The target is UPF0342 protein HMPREF9707_00361 from Falseniella ignava: MSDTNIYDTANQLEREIRESSQYNALKEAFERIQANETSKKLFEEFSELNVKLQSQQVSGQEMEEADLEKIQALTEQVGLDELISDLILKEQQMSYLINDLNRVITQPLSDLYHK

The starting binder is a 123-residue nanobody: QVQLQESGGGLVQAGGSLRLTCALSERVSSNYYLGWFRQPPGKEREFVASLIESLGIIHYTDSVKGRFTISRDNAENTLYLQMNSLKTEDTAVYYCAARDFALFKILDAEFYWGQGTQVTVSS

Predicted complex (target, then binder):
Amino acid sequence: MSDTNIYDTANQLEREIRESSQYNALKEAFERIQANETSKKLFEEFSELNVKLQSQQVSGQEMEEADLEKIQALTEQVGLDELISDLILKEQQMSYLINDLNRVITQPLSDLYHK
Amino acid sequence: QVQLQESGGGLVQAGGSLRLTCALSERVSSNYYLGWFRQPPGKEREFVASLIESLGIIHYTDSVKGRFTISRDNAENTLYLQMNSLKTEDTAVYYCAARDFALFKILDAEFYWGQGTQVTVSS
């Protein structure tokens, strides 16, 4: 164990992320989708097919024509769904927070390589 | 790796307009998150607008709705921000950003940032 103070600080950061407006907005967006049967079903189908296609891309497997047609149709429906569109925005905002935090955490390493 | 270069900033009177341009070093897919952020003096960088062409999703922060328009020219590999009815509160360094697309994989995507362009709105 190299330094327990660093891990105490990391645990405090995790708690502050859970209390952040970005995290809570994202959580609420998920909850609204789960409470709407139409949006929930669409979100689940889109997410599952995306995971499948991405797995195939990484492993070099061929994608089925029917799946490509289905993802195109689901993508259009996702773009029109207000709850899923809001989730995507909240994901983007959370992603920016995580990116900024990572930049701060890695600054000491950046200082060594960019002098 | 995508490189981004902003231009079009400058000094403008309140009520005026500016068009910011972000040149991308290569064509990116319609699935990329493309966006504009700004850093007002003494404040943290904040979200302004974003575009995901493949989903048909455009979003604006509340303070710029109806005044700013984000758009993309795929043939020119260019992202735009049309800023109308500018207010002194819009004074900031404006950054374009691109995120390698991985919907629902919030931790996997890298962000690419431009160097920024100064916009100053005088009363």
């Amino acid at each position: 164990m190299s330094d327990t103070n660093i891990y105490d600080t990391a645990n405090q950061l995790e708690r502050e992320i859970r209390e952040s407006s970005q995290y809570n907005a994202l959580k609420e967006a998920f909850e609204r989708i789960q409470a709407n049967e139409t949006s929930k079903k669409l979100f689940e189908e889109f997410s599952e097919l995306n995971v499948k296609l991405q797995s195939q891309q990484v492993s070099g497997q061929e994608m089925e024509e029917a799946d490509l047609e289905k993802i195109q149709a689901l993508t259009e429906q996702v773009g029109l769904d207000e709850l899923i569109s809001d989730l995507i925005l909240k994901e983007q905002q959370m992603s920016y927070l995580i990116n900024d935090l990572n930049r701060v955490i890695t600054q000491p390493l950046s200082d060594l390589y960019h002098k | 790796q995508v490189q981004l270069q902003e231009s079009g900033g400058g000094l403008v009177q309140a009520g005026g307009s500016l068009r910011l341009t972000c040149a991308l070093s290569e064509r990116v897919s319609s699935n990329y998150y493309l966006g504009w952020f700004r850093q007002p003096p003494g404040k943290e960088r904040e979200f302004v607008a974003s575009l995901i062409e493949s989903l048909g999703i455009i979003h604006y922060t509340d303070s710029v709705k109806g005044r700013f328009t984000i758009s993309r020219d795929n043939a020119e590999n260019t992202l735009y921000l049309q800023m109308n009815s500018l207010k002194t509160e819009d004074t900031a360094v404006y950054y374009c950003a691109a995120r390698d697309f991985a919907l629902f994989k919030i931790l996997d995507a890298e962000f690419y940032w431009g160097q920024g362009t100064q916009v100053t709105v005088s009363s």

The site is helical, with a hydrophobic patch around target F46, V78 and I88 beside polar E91, Q92 and S95. The binder's CDR loops cover both, while its framework meets target L89 and Y96.

All structures and effects here are computed, by comparing predicted interfaces, rather than measured. Numbering is sequential along each chain, not an antibody scheme. Edited residues are always the binder's, and the residues they contact are the target's.

## Mutant 1

Y33→F/F104→G changes two aromatics: Y33 in CDR1 lies against target I88 and Q92, and F104 in CDR3 against F43 and F46. The prediction places the pair about level with the start, which remains the current lead.

F33 keeps only Q92, and the G104 backbone hydrogen-bonds to E91. Binder L103 reaches target F43, perhaps compensating for the missing ring.

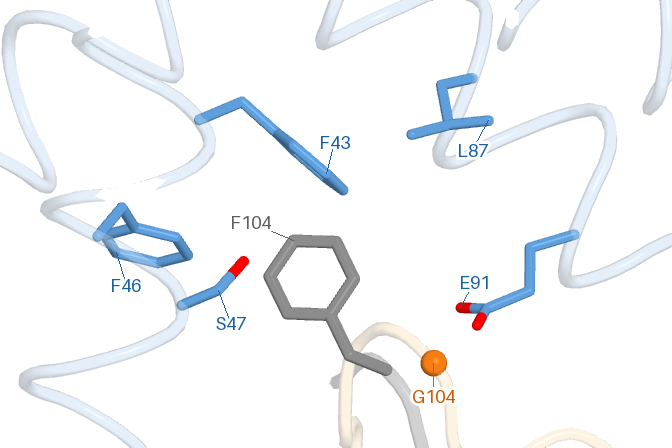
F104→G near target F43, F46 and E91, with the old side chain gray, the new residue orange and the target blue. In every panel, a dashed line is a polar contact in that particular model; the description keeps to bonds found in a majority of the models.

## Mutant 2

In L55→Y/D100→E, the CDR2 leucine touches target T75 and V78, while D100 in CDR3 has no stable partner. The variant is predicted to gain affinity and becomes the current lead.

Y55 adds F46 and I88 to the leucine's contacts, and binder I57 also reaches I88. E100 stays unengaged, so the likelier cause is the larger ring filling the hydrophobic patch.

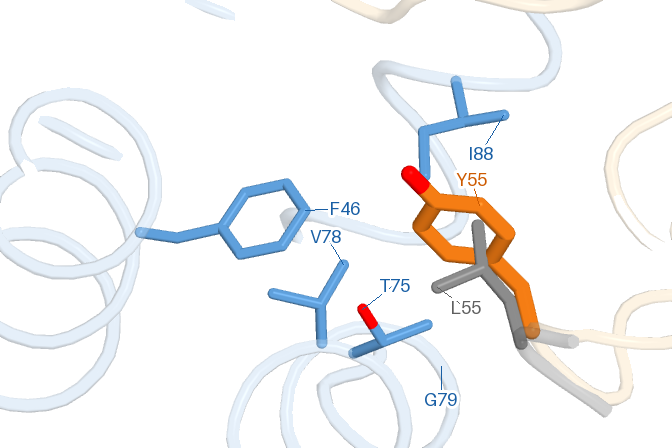
L55→Y among target F46, T75, V78 and I88.

## Mutant 3

S50→Q/F101→Y alters a CDR2 serine, which in the current lead has no lasting contact, and a CDR3 ring resting on target I88. In this model, the pair appears to weaken binding, and it is dropped.

Q50 lies against Q92, and Y101 trades I88 for a hydrogen bond to E91. Burying glutamine's amide without a bonding partner may be costly, but the edits are not separated.

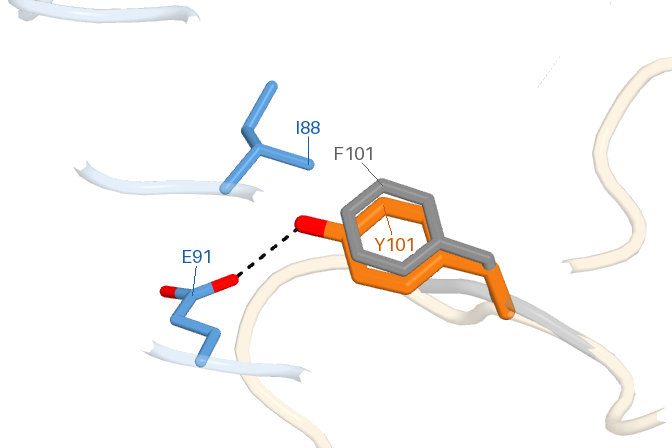
F101→Y beside target I88 and E91.

## Mutant 4

Y33→Q/I57→W replaces the ring on target Q92 and a CDR2 isoleucine lying against G79, S85 and I88. Modelling puts this far below the current lead.

No reliable binding arrangement emerges. Tryptophan may be too bulky so close to the helix, or position 33 may need its ring.

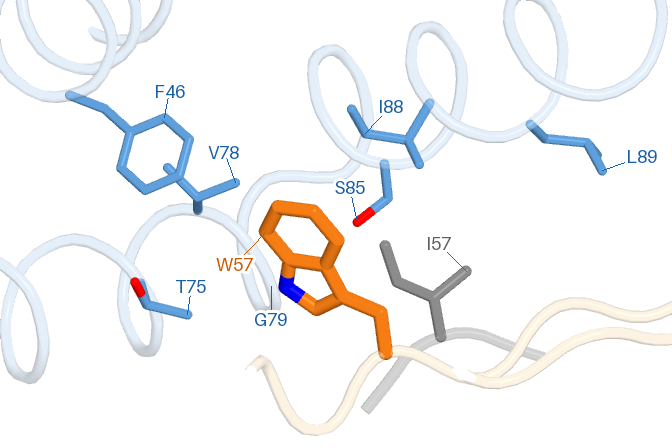
I57→W near target G79, S85 and I88.

## Mutant 5

S54→H/Y55→L changes a CDR2 serine that grazes target T75 and the tyrosine spanning F46, T75, V78 and I88. The variant is expected to lose affinity and is set aside.

H54 and L55 each touch only T75, and binder I57 loses I88. This supports the idea that tyrosine's reach matters.

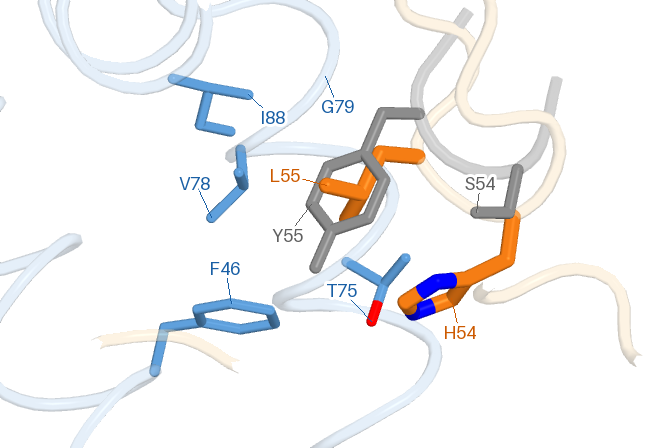
S54→H/Y55→L near target F46, T75, V78 and I88.

## Mutant 6

F101→Y/L103→F/F111→W enlarges three CDR3 residues: F101 on target I88, L103 on F46, and F111 on S95, Y96 and N99. Modelled binding improves, and all three enter the current lead.

Y101 keeps I88, adds Q92 and hydrogen-bonds to E91. F103 meets both F43 and F46. W111 retains its neighbours and hydrogen-bonds to S95, although binder I106 stops packing there. Each edit plausibly helps by adding aromatic contact or a polar bond. Since Y101 is tolerated here, Q50 looks the likelier liability in mutant 3.

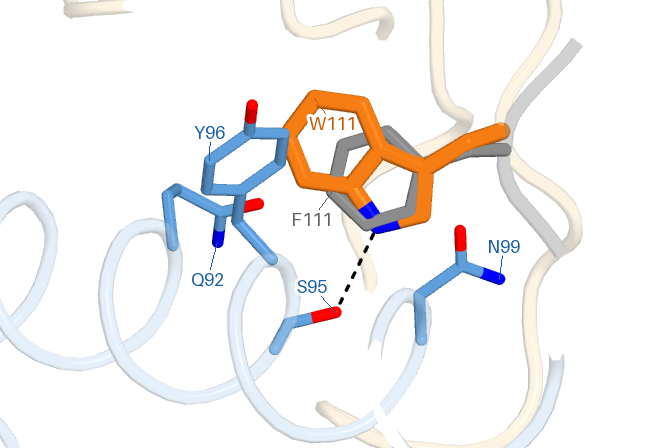
F111→W beside target S95, Y96 and N99.

## Mutant 7

Y33→F/S50→M removes a hydroxyl from the ring on target Q92 and lengthens the unengaged serine. The computed comparison places the pair above the current lead, so both edits are kept.

F33 stays on Q92, M50 reaches L89 and Q92, and binder H59 gains a hydrogen bond to the target's S85 backbone. Methionine probably suits this spot because it offers glutamine's reach without an amide to satisfy.

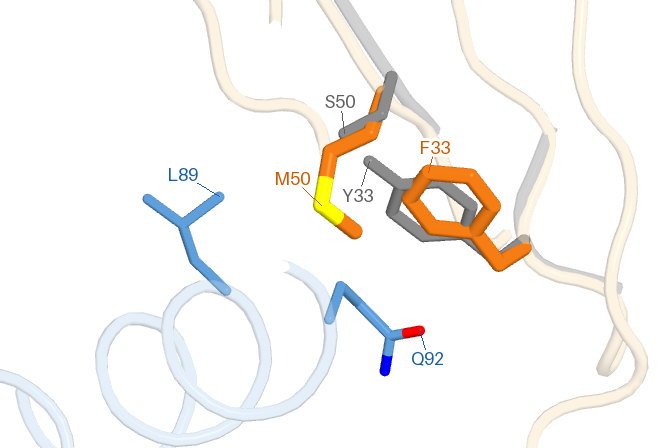
Y33→F/S50→M beside target L89 and Q92.

## Mutant 8

In S54→R/A102→K/F104→N/A109→S, S54 brushes target T75, F104 now rests on S47, and the two CDR3 alanines have no regular partners. Predicted affinity rises, making this the current lead.

R54 settles against T75, N104 only skims S47, and K102 and S109 remain unengaged. These contacts do not readily explain the gain.

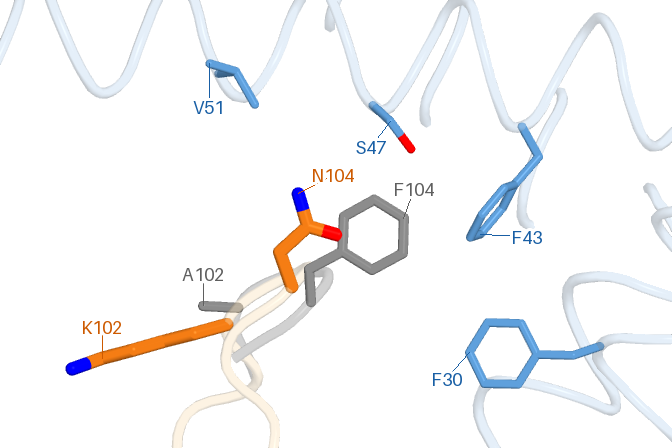
F104→N and A102→K, with target F30, F43, S47 and V51.

## Mutant 9

R54→L/Y55→G swaps the arginine on target T75 and removes the ring covering F46, T75, V78 and I88. In this model, binding appears much weaker, and the current lead stands.

L54 still meets T75, but G55 merely grazes T75 and G79, and binder H59 loses its packing against S85. An emptied hydrophobic patch is the likely cost.

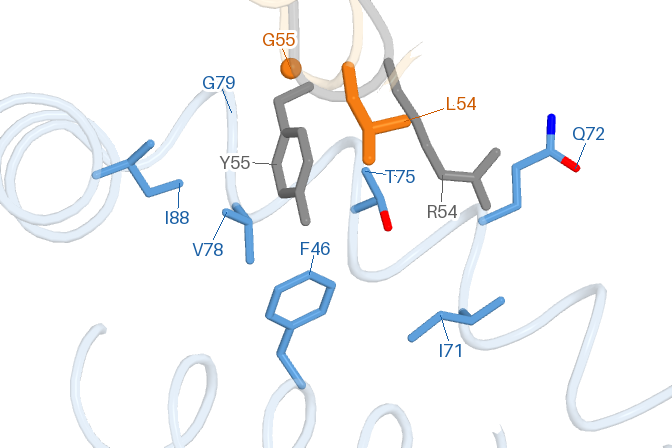
R54→L/Y55→G near target F46, T75, V78 and I88.

## Mutant 10

R54→K/Y101→H/W111→Y alters the contact with target T75, the tyrosine joining I88 and E91, and the tryptophan over S95, Y96 and N99. The prediction ranks it far below the current lead.

K54 keeps T75, and H101 bonds to E91 but leaves I88. Y111 trades the S95 hydrogen bond for bonds to Q92 and the Y96 backbone. Binder F47, I57 and H59 also lose contacts, suggesting that the new polar bonds cannot offset a looser fit.

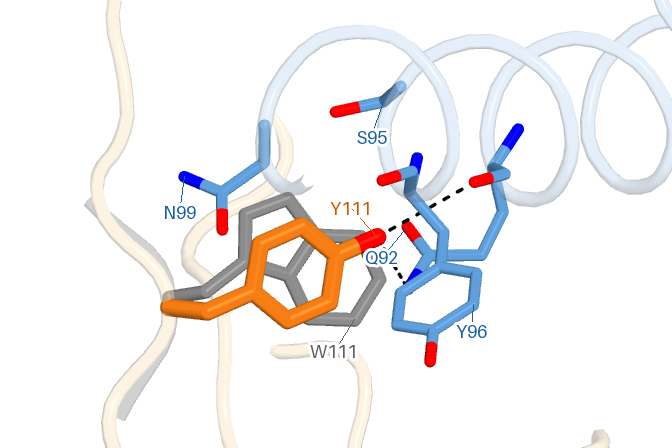
W111→Y among target Q92, S95, Y96 and N99.

## Mutant 11

M50→L/I52→G/H59→L/I106→R spans two loops. In CDR2, M50 touches target L89 and Q92, I52 brushes I88, and H59 bonds to S85 and touches L89; in CDR3, I106 contacts E91 and S95. The variant is predicted to lose substantial affinity and is discarded.

R106 forms a salt bridge with E91, but its backbone bond to S95 is gone. L50 loses L89, G52 makes no stable contact, and L59 loses S85. These losses probably outweigh the charge pair.

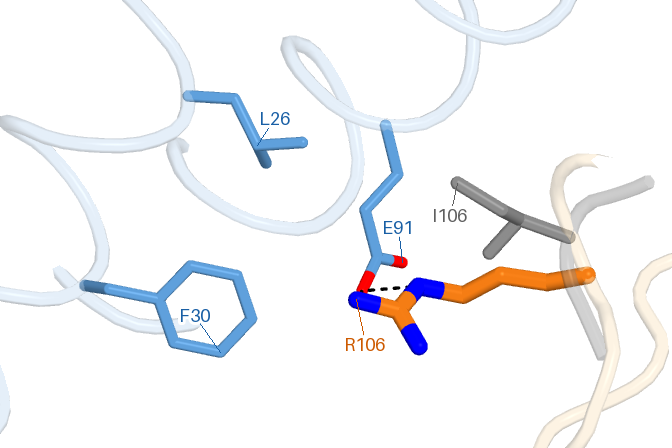
I106→R near target L26, F30 and E91.

## Mutant 12

Y55→L/R99→F/Y101→F/F103→L restores three starting residues where rings now meet target F46, I88 and E91, and replaces CDR3's R99, which hydrogen-bonds to Q92 and S95. Modelled binding is far worse, so nothing is kept.

The binder cannot be placed with confidence. Losing aromatic bulk and hydrogen-bond donors together is a plausible cause.

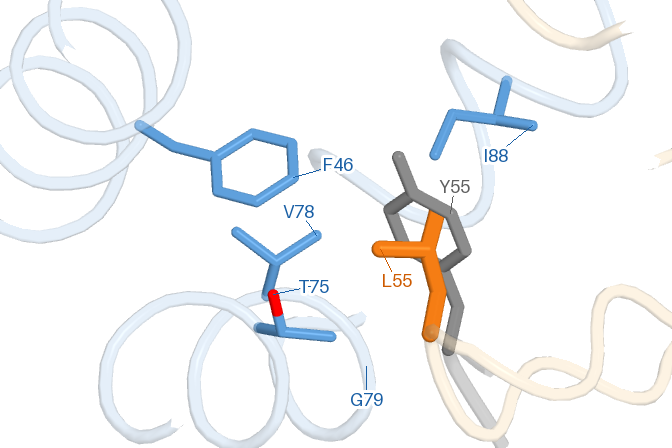
Y55→L with target F46, T75, V78 and I88.

## Mutant 13

In I57→V/N104→S/L107→I, I57 lies against target G79, S85 and I88, N104 skims S47, and CDR3's L107 touches I98. The calculation puts it roughly level with the current lead, which is retained.

V57 keeps only I88, S104 disengages, and I107 holds I98. Binder Y101 and I106 gain packing against E91 and M94 respectively, perhaps balancing the losses.

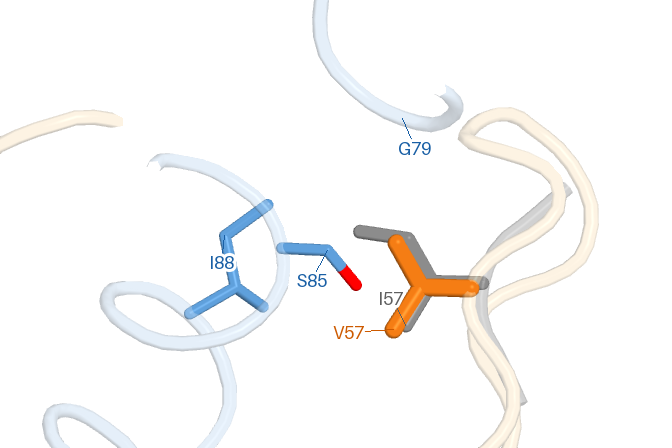
I57→V beside target G79, S85 and I88.

## Mutant 14

F33→Y/M50→S/Y101→F/F103→L returns four residues to their starting forms. F33 and M50 share target Q92, Y101 joins I88 and E91, and F103 covers F43, F46, S47 and N50. Affinity is expected to fall, and the reversions are dropped.

Y33 keeps Q92, but S50 disengages, F101 cannot bond to E91, and L103 trades S47 and N50 for I88. Binder Y55 and I57 both lose I88. The replaced residues appear useful as a group.

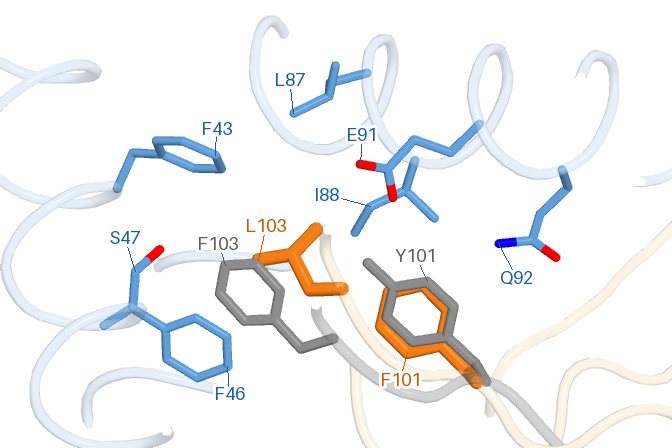
F103→L and Y101→F near target F43, F46, I88 and E91.

## Mutant 15

F33→L/R99→N shrinks the side chain on target Q92 and the one bonded to Q92 and S95. In this model, the pair leaves the binder much worse at binding, and it is not kept.

L33 still touches Q92, whereas binder N99 hardly reaches S95. Asparagine is probably too short to make arginine's bonds, though the lost ring may also matter.

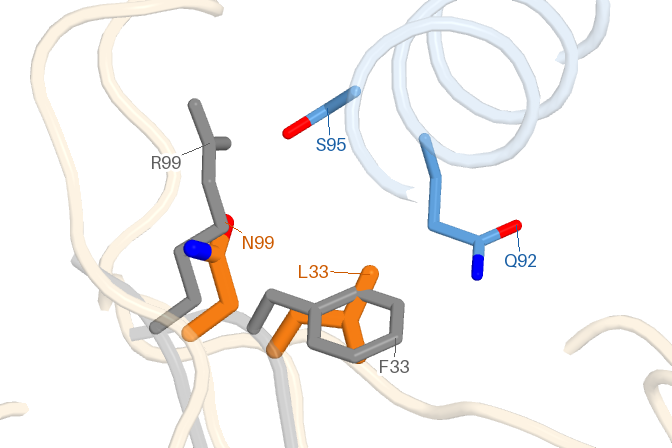
F33→L/R99→N beside target Q92 and S95.

## Mutant 16

F33→V/Y55→R/R99→H/Y101→H changes the ring on target Q92, the tyrosine in the hydrophobic patch, and the donors to Q92, S95 and E91 at positions 99 and 101. Modelling places it far beneath the current lead.

There is no dependable complex to inspect. A charge facing F46, V78 and I88 could be unfavorable, but any of the four edits may contribute.

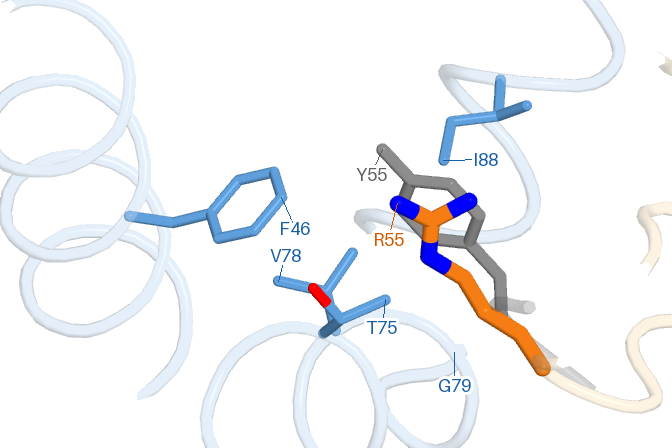
Y55→R, laid onto the earlier design's pose, near target F46, V78 and I88.

## Mutant 17

F33→Q/I52→M/Y55→H/R99→L again alters F33 and R99 at target Q92 and Y55 in the patch, along with I52, which brushes I88. A large affinity loss is predicted, leaving the current lead unchanged.

M52 gains L89 and Q92, but H55 retains only I88, and Q33 and L99 make glancing contacts. Reduced patch coverage and the missing arginine bonds probably dominate.

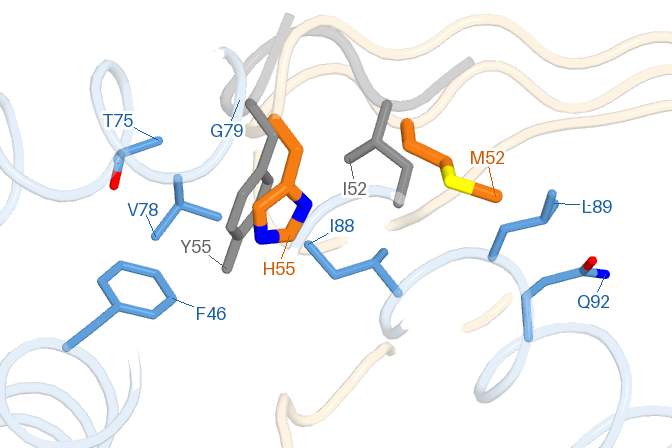
Y55→H and I52→M near target F46, I88, L89 and Q92.

## Mutant 18

R99→I/W111→G replaces both side chains that hydrogen-bond to target S95; R99 also holds Q92, and W111 covers Y96 and N99. Computed binding is far poorer, and neither edit is kept.

The model finds no convincing placement, plausibly because neither replacement can supply those bonds or the broad ring.

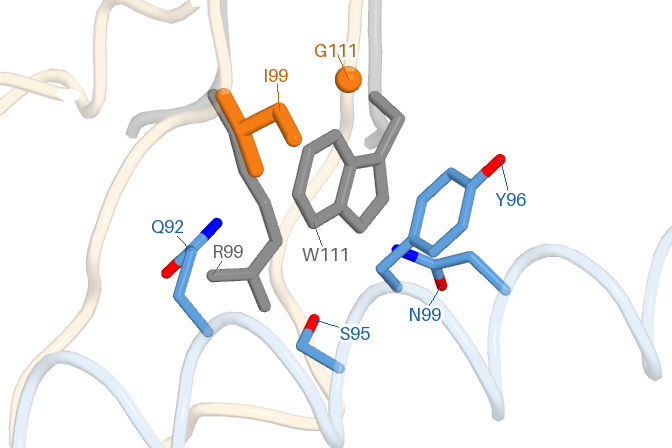
R99→I/W111→G with target Q92, S95, Y96 and N99.

## The final design

The overall best is mutant 8, with a confidently modelled interface and far better predicted binding than the start: QVQLQESGGGLVQAGGSLRLTCALSERVSSNYFLGWFRQPPGKEREFVAMLIERYGIIHYTDSVKGRFTISRDNAENTLYLQMNSLKTEDTAVYYCAAREYKFNKILDSEWYWGQGTQVTVSS

It carries Y33→F/S50→M/S54→R/L55→Y/D100→E/F101→Y/A102→K/L103→F/F104→N/A109→S/F111→W.

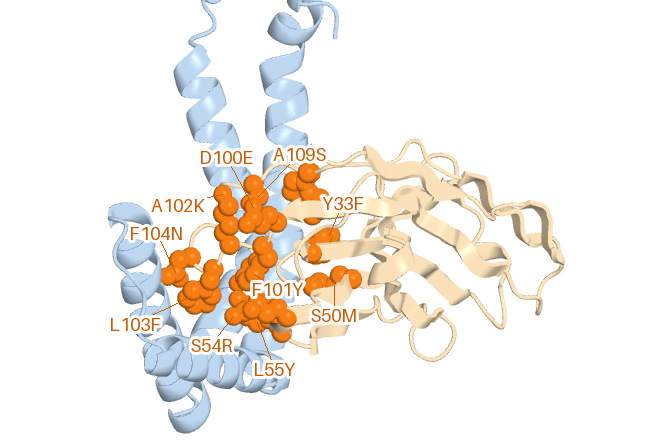
The final complex, with the target pale blue, the binder pale orange and changed side chains as orange spheres.

Because edits always came in groups, each position's preference is an inference. The predictions favor large aromatics on the hydrophobic face: binder Y55 across target F46, T75, V78 and I88, and binder F103 against F43 and F46. Along the polar stretch, they favor side chains that combine reach with hydrogen bonding: binder R99 to Q92 and S95, Y101 to E91 while touching I88, and W111 to S95 while covering Y96 and N99. Binder F33 and M50 supply nonpolar packing around target Q92, and H59 bonds to S85.

Binder position 104 appears permissive, and 57 and 107 accept conservative aliphatic swaps. The predictions disfavor designs that shrink or charge position 55, replace R99, put smaller side chains at 101 or 111, or remove the ring at 33. They also argue against giving up existing packing for a new hydrogen bond or salt bridge.